# Edits to a minibinder against signal peptidase I

The target is signal peptidase I from an unclassified Streptomyces, possibly a single domain of it.

Target sequence: MTSDNLPYESSLSINDGLRISTGNAEDPLFSPHGGWFVGGFLSNLSGLRRDSSLAVKWGVHKAGEMREEPSSSAIENSLAILISGVFKLQFPGESPTQVILSERGDYVLFGPGVQHVWTALNNSVIVTIRWHVPSSAALEGS

Starting binder: SEEERLEAMIGQAWKRLYDLRNKDDDLYAQGDKAGSAAARAQAQEVEEYLIMLWDRLAQVRAQQQ

Computed backbone of the complex, before any changes:
Amino acid sequence: MTSDNLPYESSLSINDGLRISTGNAEDPLFSPHGGWFVGGFLSNLSGLRRDSSLAVKWGVHKAGEMREEPSSSAIENSLAILISGVFKLQFPGESPTQVILSERGDYVLFGPGVQHVWTALNNSVIVTIRWHVPSSAALEGS
Amino acid sequence: SEEERLEAMIGQAWKRLYDLRNKDDDLYAQGDKAGSAAARAQAQEVEEYLIMLWDRLAQVRAQQQ
């Protein structure tokens, strides 16, 4: 990403005073952000998108696309909702160890530190929402 | 204020975290497994830093009551 990434911000002509924003989550605008279209890390987009304490991603996956190497978020809850297709998640060392999302609206919610891999069994669209989980130790130490 | 400073640091670290996660995904898709693993390891380091910052912020907010 270069200093010229501002051109896509400029081409949007985003007004930070906007109280309503609309669009399509598959807009190529969000491709450089990995499909994330709401999140505090989107500093170059409208204030409505970047003032959020949660992140929202529109994930478009072709059949057979996969991640075989586990990953996790140490700091966030993750919610994956199936919009279309069939999508498998595996959670090594957890219970359940696997969840298959096969009907529109099927979801899986998992917490910080949960290792996961995934496979798109069909062409699939997934909405992913993540939000930070405050440390309970810090709250108790107040 | 220390609260405002911590919030700014958290925002910058959060942006870096997602930049690294997207880099991991891009490199993985390109077949660059070593680059992908390196980006993922860097993202994990940023997460550790964020945990520390959020703990500090919670402590600062509690002390301001």

All structures and binding outcomes here are computed predictions, with no affinity measurements behind them.

## The target's F41 and R67 regions

Adding K15H and D24Q to the starting binder should make binding weaker. H15 keeps the contact with target F41 and adds a hydrogen bond to its backbone, but neutral Q24 gives up a salt bridge to target R67. Binder E47 also loses its hydrogen bond to target S73. These losses probably outweigh the new bond, and the starting design remains the current lead.

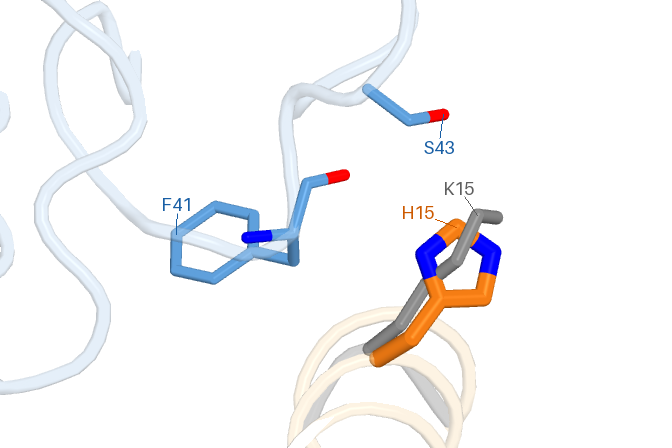
K15H near target F41 and S43, with the old side chain in gray, the new one in orange and target residues in blue. Each close-up shows one of several predicted models, with close polar atoms joined by dashes; the text goes by what most predictions agree on, which may be fewer bonds.

The predicted outcome for Y28H and S36A, compared with the current lead, is a wash. Binder Y28 lies against target R67 and E69 and hydrogen-bonds to the E68 backbone, whereas H28 keeps only R67. A36 loses a marginal contact. A new salt bridge from binder K33 to target E68 may compensate. Neither edit is kept.

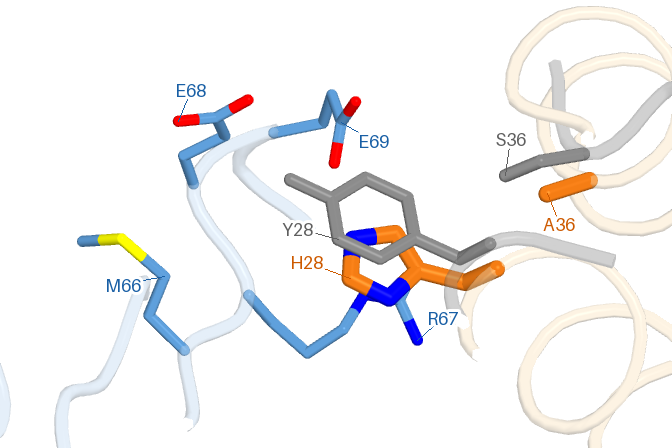
Y28H and S36A near target R67, E68 and E69.

Together, N22L, D25P and D55E are expected to weaken the interaction. L22 rests against target H33 but cannot make asparagine's hydrogen bond to its backbone. P25 loses a salt bridge to target R67 and may strain the first helix, while E55 drops a hydrogen bond to target S135. Any of these could contribute, and the mutant is set aside.

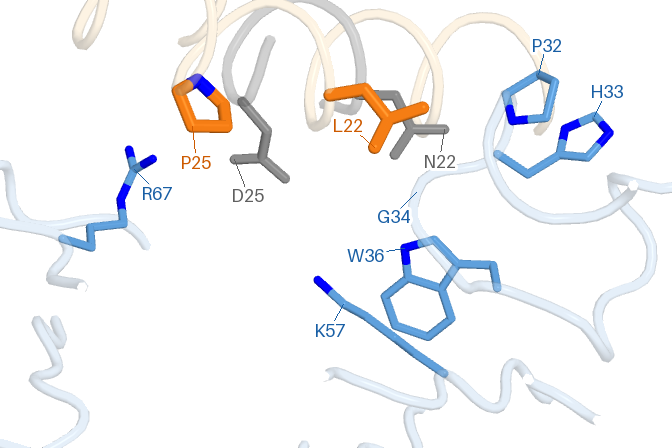
N22L and D25P near target H33 and R67.

## The S73–I75 loop and flanking contacts

With D25M, E47K and A58S in the binder, predicted affinity falls sharply. No reliable bound arrangement emerges, so only the old contacts offer clues. Binder E47 hydrogen-bonds to target S73 and the A74 backbone, which accepts or donates only at fixed positions, and lysine is unlikely to reproduce that geometry. M25 also removes a charge facing target R67, while position 58 has no lasting contact to lose. The current lead stands.

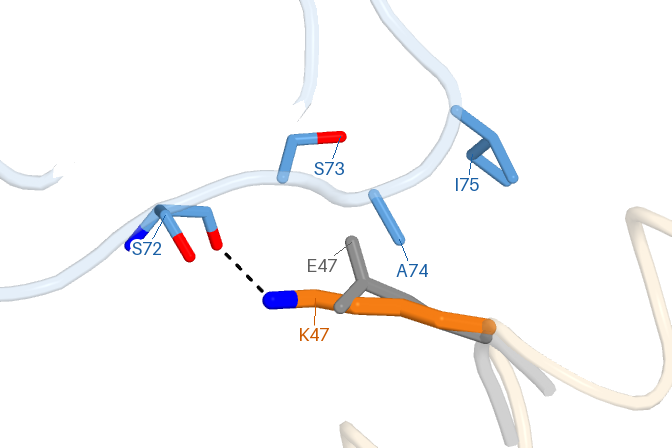
E47K beside target S73, A74 and I75.

For W14L with W54Y, the computed verdict is stabilizing for binding. Binder W14 lies against target G40, F41 and S53, while L14 only grazes F41. Y54 keeps tryptophan's contact with target H132 but loses I75. A shorter set of contacts does not explain the gain, and neither edit can be credited alone. This mutant becomes the current lead.

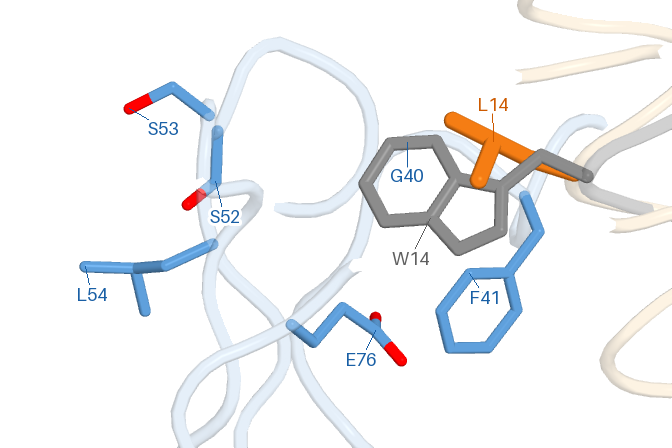
W14L near target G40, F41 and S53.

Adding E47N and L50M should make binding much weaker. M50 meets target I75 just as leucine does, but the shorter, neutral N47 merely touches target A74 and loses both hydrogen bonds to the loop. Position 47 is therefore the likelier cause. Both edits are dropped.

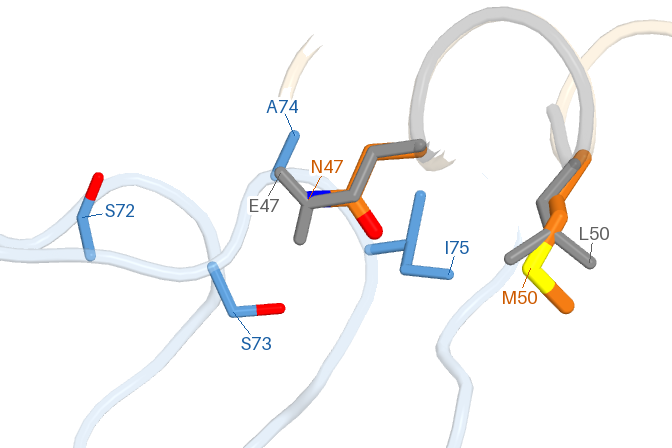
E47N and L50M beside target S73, A74 and I75.

Against the current lead, the modelled outcome for N22Q and Y28I is essentially even. Q22 loses the hydrogen bond to the target H33 backbone, I28 retains only target E69, and binder E47 loses its bond to target S73. New contacts may offset this: binder K33 forms a salt bridge with target E69, and binder K15 reaches target S43. The current lead is unchanged.

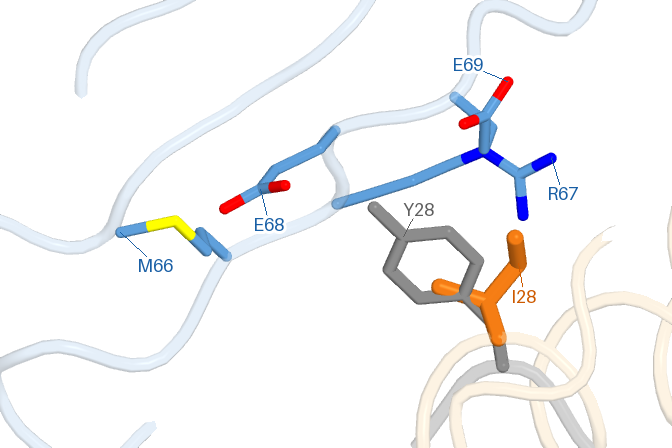
Y28I near target R67, E68 and E69.

L14R with N22Q is predicted to weaken the interaction. R14 exchanges a faint contact with target F41 for a salt bridge to E76 and a hydrogen bond to the S52 backbone. Q22 bonds to the backbone of target G34 instead of H33. The added contacts do not account for the loss. Since N22Q is tolerated in the previous mutant, the cost of stripping water from arginine is a plausible suspect. Neither edit is retained.

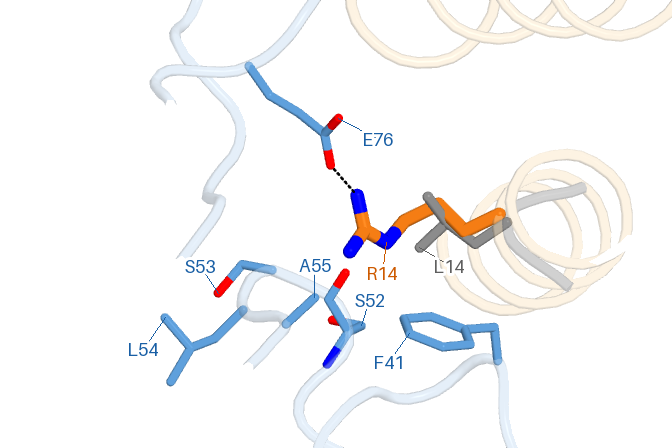
L14R near target F41, S52 and E76.

## The surface around W36, F41 and E76

When Y18D and R21K enter the binder, expected affinity drops steeply, and the complex cannot be modelled with confidence. In the current lead, Y18 covers target W36, F41 and A55 and hydrogen-bonds to E76. Binder R21 forms a salt bridge with that same glutamate and a hydrogen bond to target S73. Aspartate removes the ring and would bring negative charge near E76, probably undermining this network. The mutant is discarded.

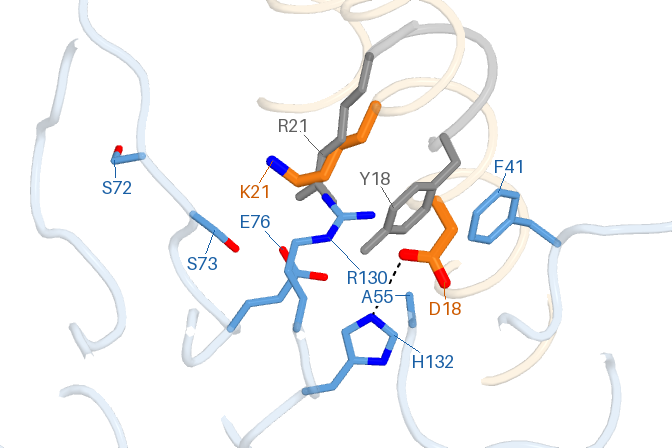
Y18D and R21K near target F41, A55, S73 and E76.

The predicted verdict on Y18W with N22Y is strongly destabilizing. W18 keeps the nonpolar contacts and reaches target R130, but loses the hydrogen bond to E76. Y22 spreads over target P32, H33 and G34, shifting its backbone bond to P32. Extra aromatic surface apparently cannot replace the tyrosine hydroxyl at position 18, although crowding at either site could also matter. The current lead stays.

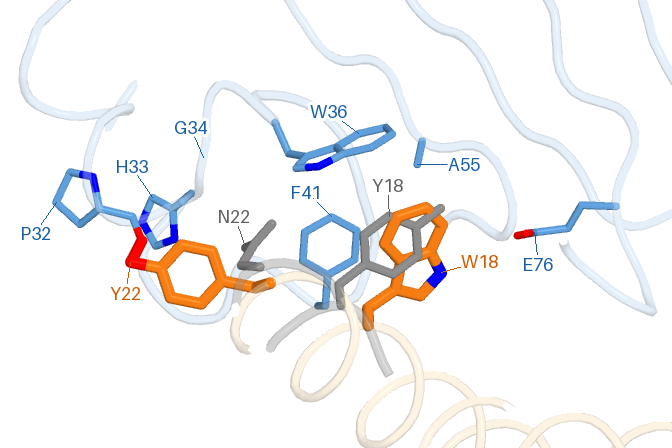
Y18W and N22Y near target P32, H33, W36, F41 and E76.

Adding L14M, Y18H and R21D should weaken binding greatly. M14 makes only glancing contacts, H18 retains only target F41, and D21 loses arginine's bonds to target S73 and E76. Binder E47 also comes away from S73. D21 removes a like-charge pairing with target R130, but leaving E76 without either bonding partner seems to cost much more. None of the edits is kept.

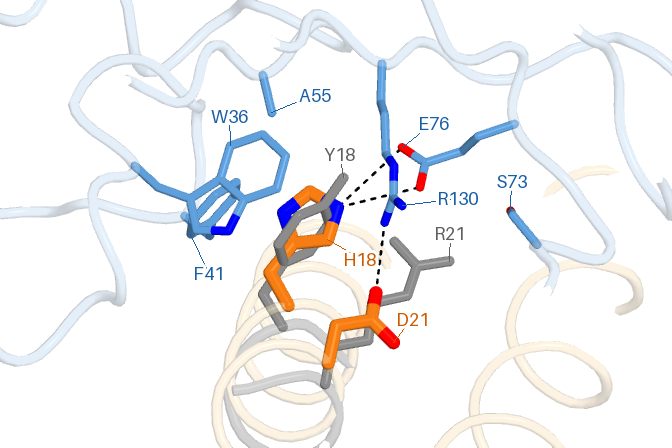
Y18H and R21D near target F41, S73, E76 and R130.

## Contacts with F41 and A74

The computed outcome for K15Y and E47H is a large loss relative to the current lead, with no dependable placement of the binder. Y15 replaces a lysine lying along target F41, and H47 removes the carboxylate that bonds to target S73 and A74. The earlier mutants point toward position 47, though the two effects cannot be separated. Both edits are rejected.

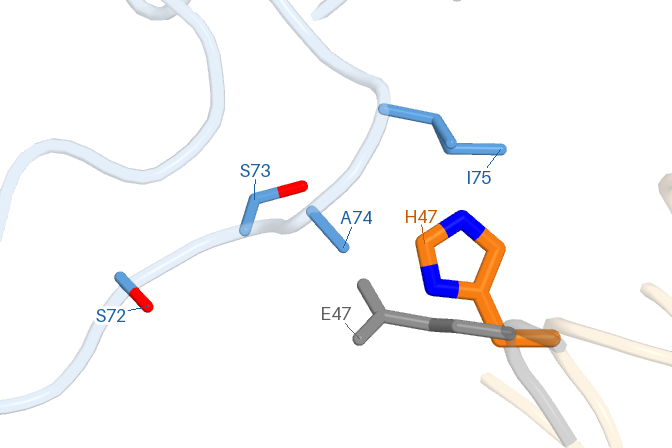
E47H beside target S73 and A74.

K15I, R40T and E47L together are expected to weaken the interaction severely. I15 keeps target F41 and adds S43. T40 loses a salt bridge to target E69 along with a like-charge pairing with R67. L47 touches target I75, but its hydrocarbon side chain cannot hydrogen-bond to S73 or A74, suggesting that nonpolar contact is a poor substitute here. The current lead holds.

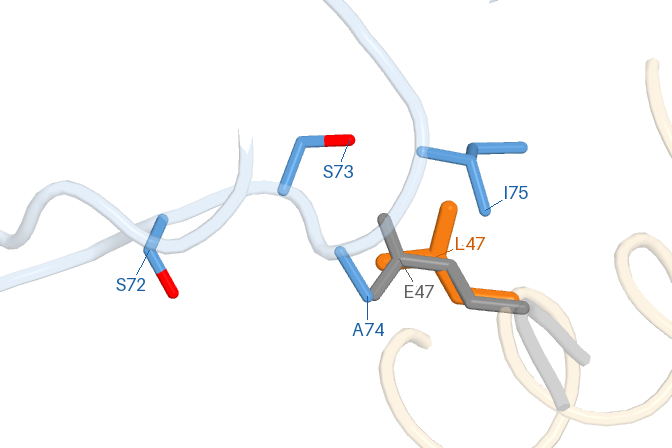
E47L beside target S73, A74 and I75.

With L14R and K15R in place, predicted affinity falls. R14 again forms a salt bridge with target E76, and R15 extends the F41 contact to target G40. The contacts alone give no reason for the decline. Binder R21 already pairs with E76, so a second arginine may add little while bringing like charges together. Neither edit goes forward.

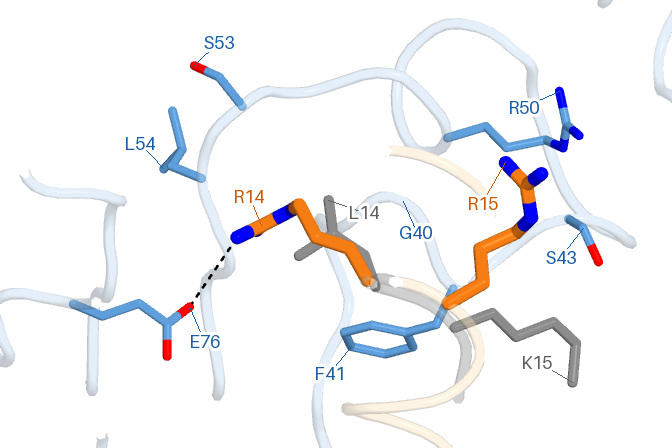
L14R and K15R near target G40, F41 and E76.

## The region of E76, R130 and H132

For R21Q with Y54W, the modelled verdict is strongly destabilizing. Q21 hydrogen-bonds to target R130 but gives up S73 and E76. The restored W54 makes no persistent contact, so tyrosine's contact with target H132 is lost too. Both changes may contribute, and the mutant is set aside.

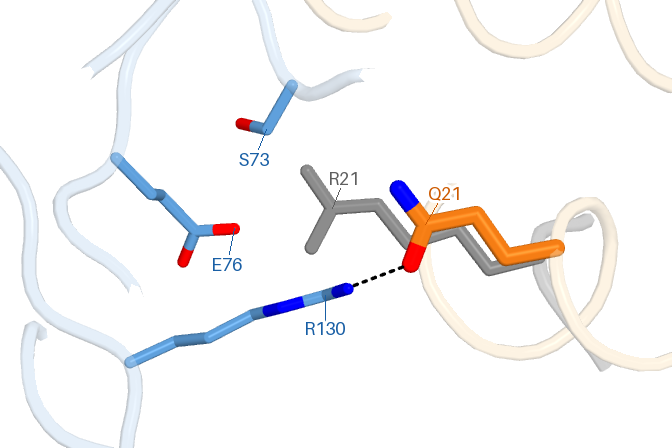
R21Q near target S73, E76 and R130.

Adding R21K and I51L should make binding weaker. L51 preserves the contact with target I75. K21 stays close to the like charge of target R130 yet bonds to neither S73 nor E76, and binder E47 also loses its bond to S73. Positive charge alone thus seems insufficient: arginine's broad guanidinium group can probably bridge partners that lysine cannot. The current lead is retained.

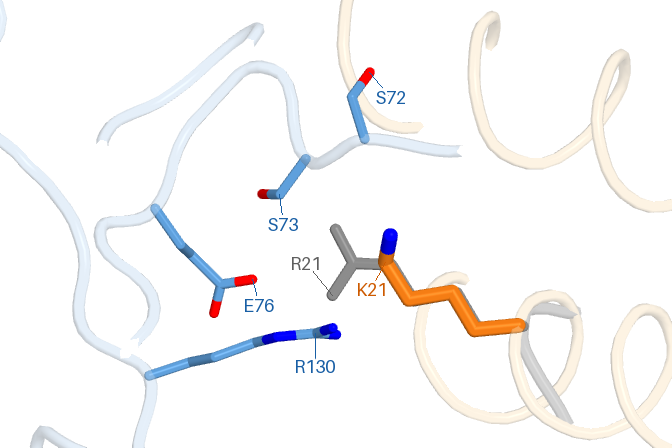
R21K near target S73, E76 and R130.

The predicted outcome for Y18W, R21I and K33V, set against the current lead, is a heavy loss. The bound structure is too uncertain to interpret. Binder K33 has no regular target contact in the current lead, so the likelier cause is replacing both Y18 and R21, the two side chains bonded to target E76. These edits are dropped.

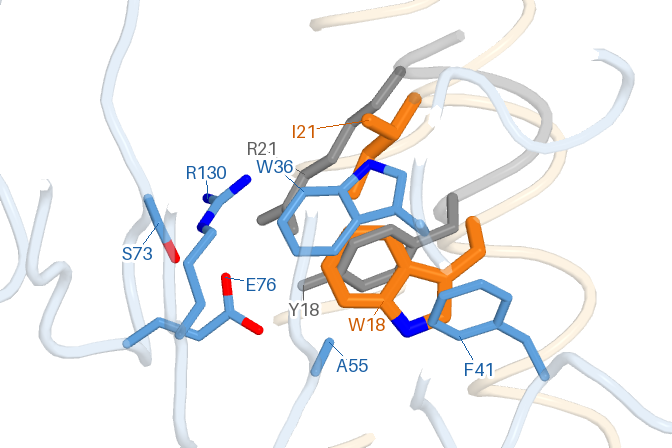
Y18W and R21I near target W36, F41, S73 and E76.

L14W, K15E and D55E together are predicted to strengthen the interaction. Where L14 only brushes target F41, W14 settles against target I75, E76 and H132, a different site from the one it occupies in the starting design. E15 keeps target F41, adds S43 and forms a salt bridge with R50. E55 loses only faint contacts, and binder E47 regains contact with target I75. The tryptophan's placement and the new charge pair are plausible sources of the gain, though neither is tested alone. This mutant becomes the current lead.

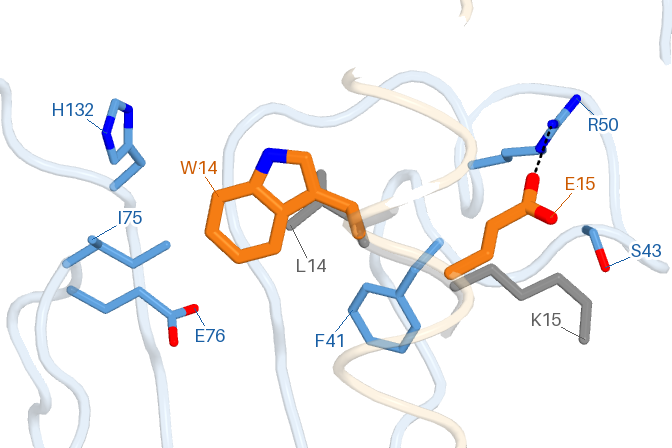
L14W and K15E near target F41, S43, R50, I75, E76 and H132.

## The resulting interface

This mutant is the best design overall, with a confidently modelled interface and far better predicted binding than the start. Because position 14 returns to tryptophan, the net edits are K15E, W54Y and D55E.

Final binder: SEEERLEAMIGQAWERLYDLRNKDDDLYAQGDKAGSAAARAQAQEVEEYLIMLYERLAQVRAQQQ

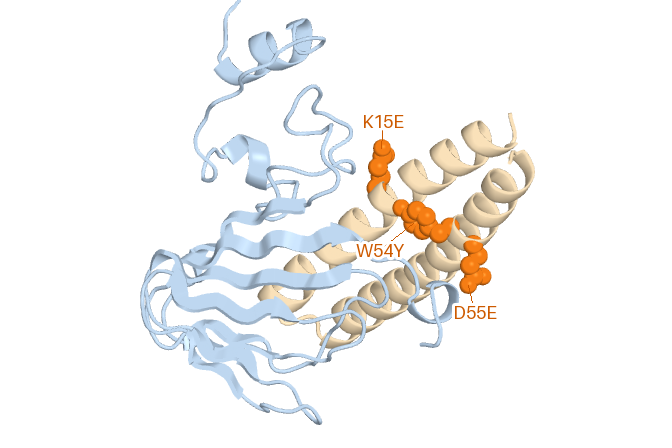
The final complex, with the target in pale blue, the binder in pale orange and side chains that differ from the start as orange spheres.

The predictions favor a core of three binder residues: tyrosine at 18 to cover target W36 and F41 while bonding to E76, arginine at 21 to bridge target S73 and E76, and glutamate at 47 to bond with target S73 and the A74 backbone. Every mutant altering one of them is predicted to bind more weakly, although each carries other edits too.

Around that core, the models favor nonpolar side chains at binder positions 50 and 51 against target I75, with W14 and Y54 meeting target H132. Acidic residues suit position 15, opposite target R50, and positions 24 and 25, opposite target R67. Positions 22 and 28 appear to allow some variation.

The predictions argue against arginine at 14, lysine in place of R21, and trading the core's hydrogen bonds for bulk. They also give no support to removing R21 or E47 merely to relieve their like-charge pairings with target R130 and E76.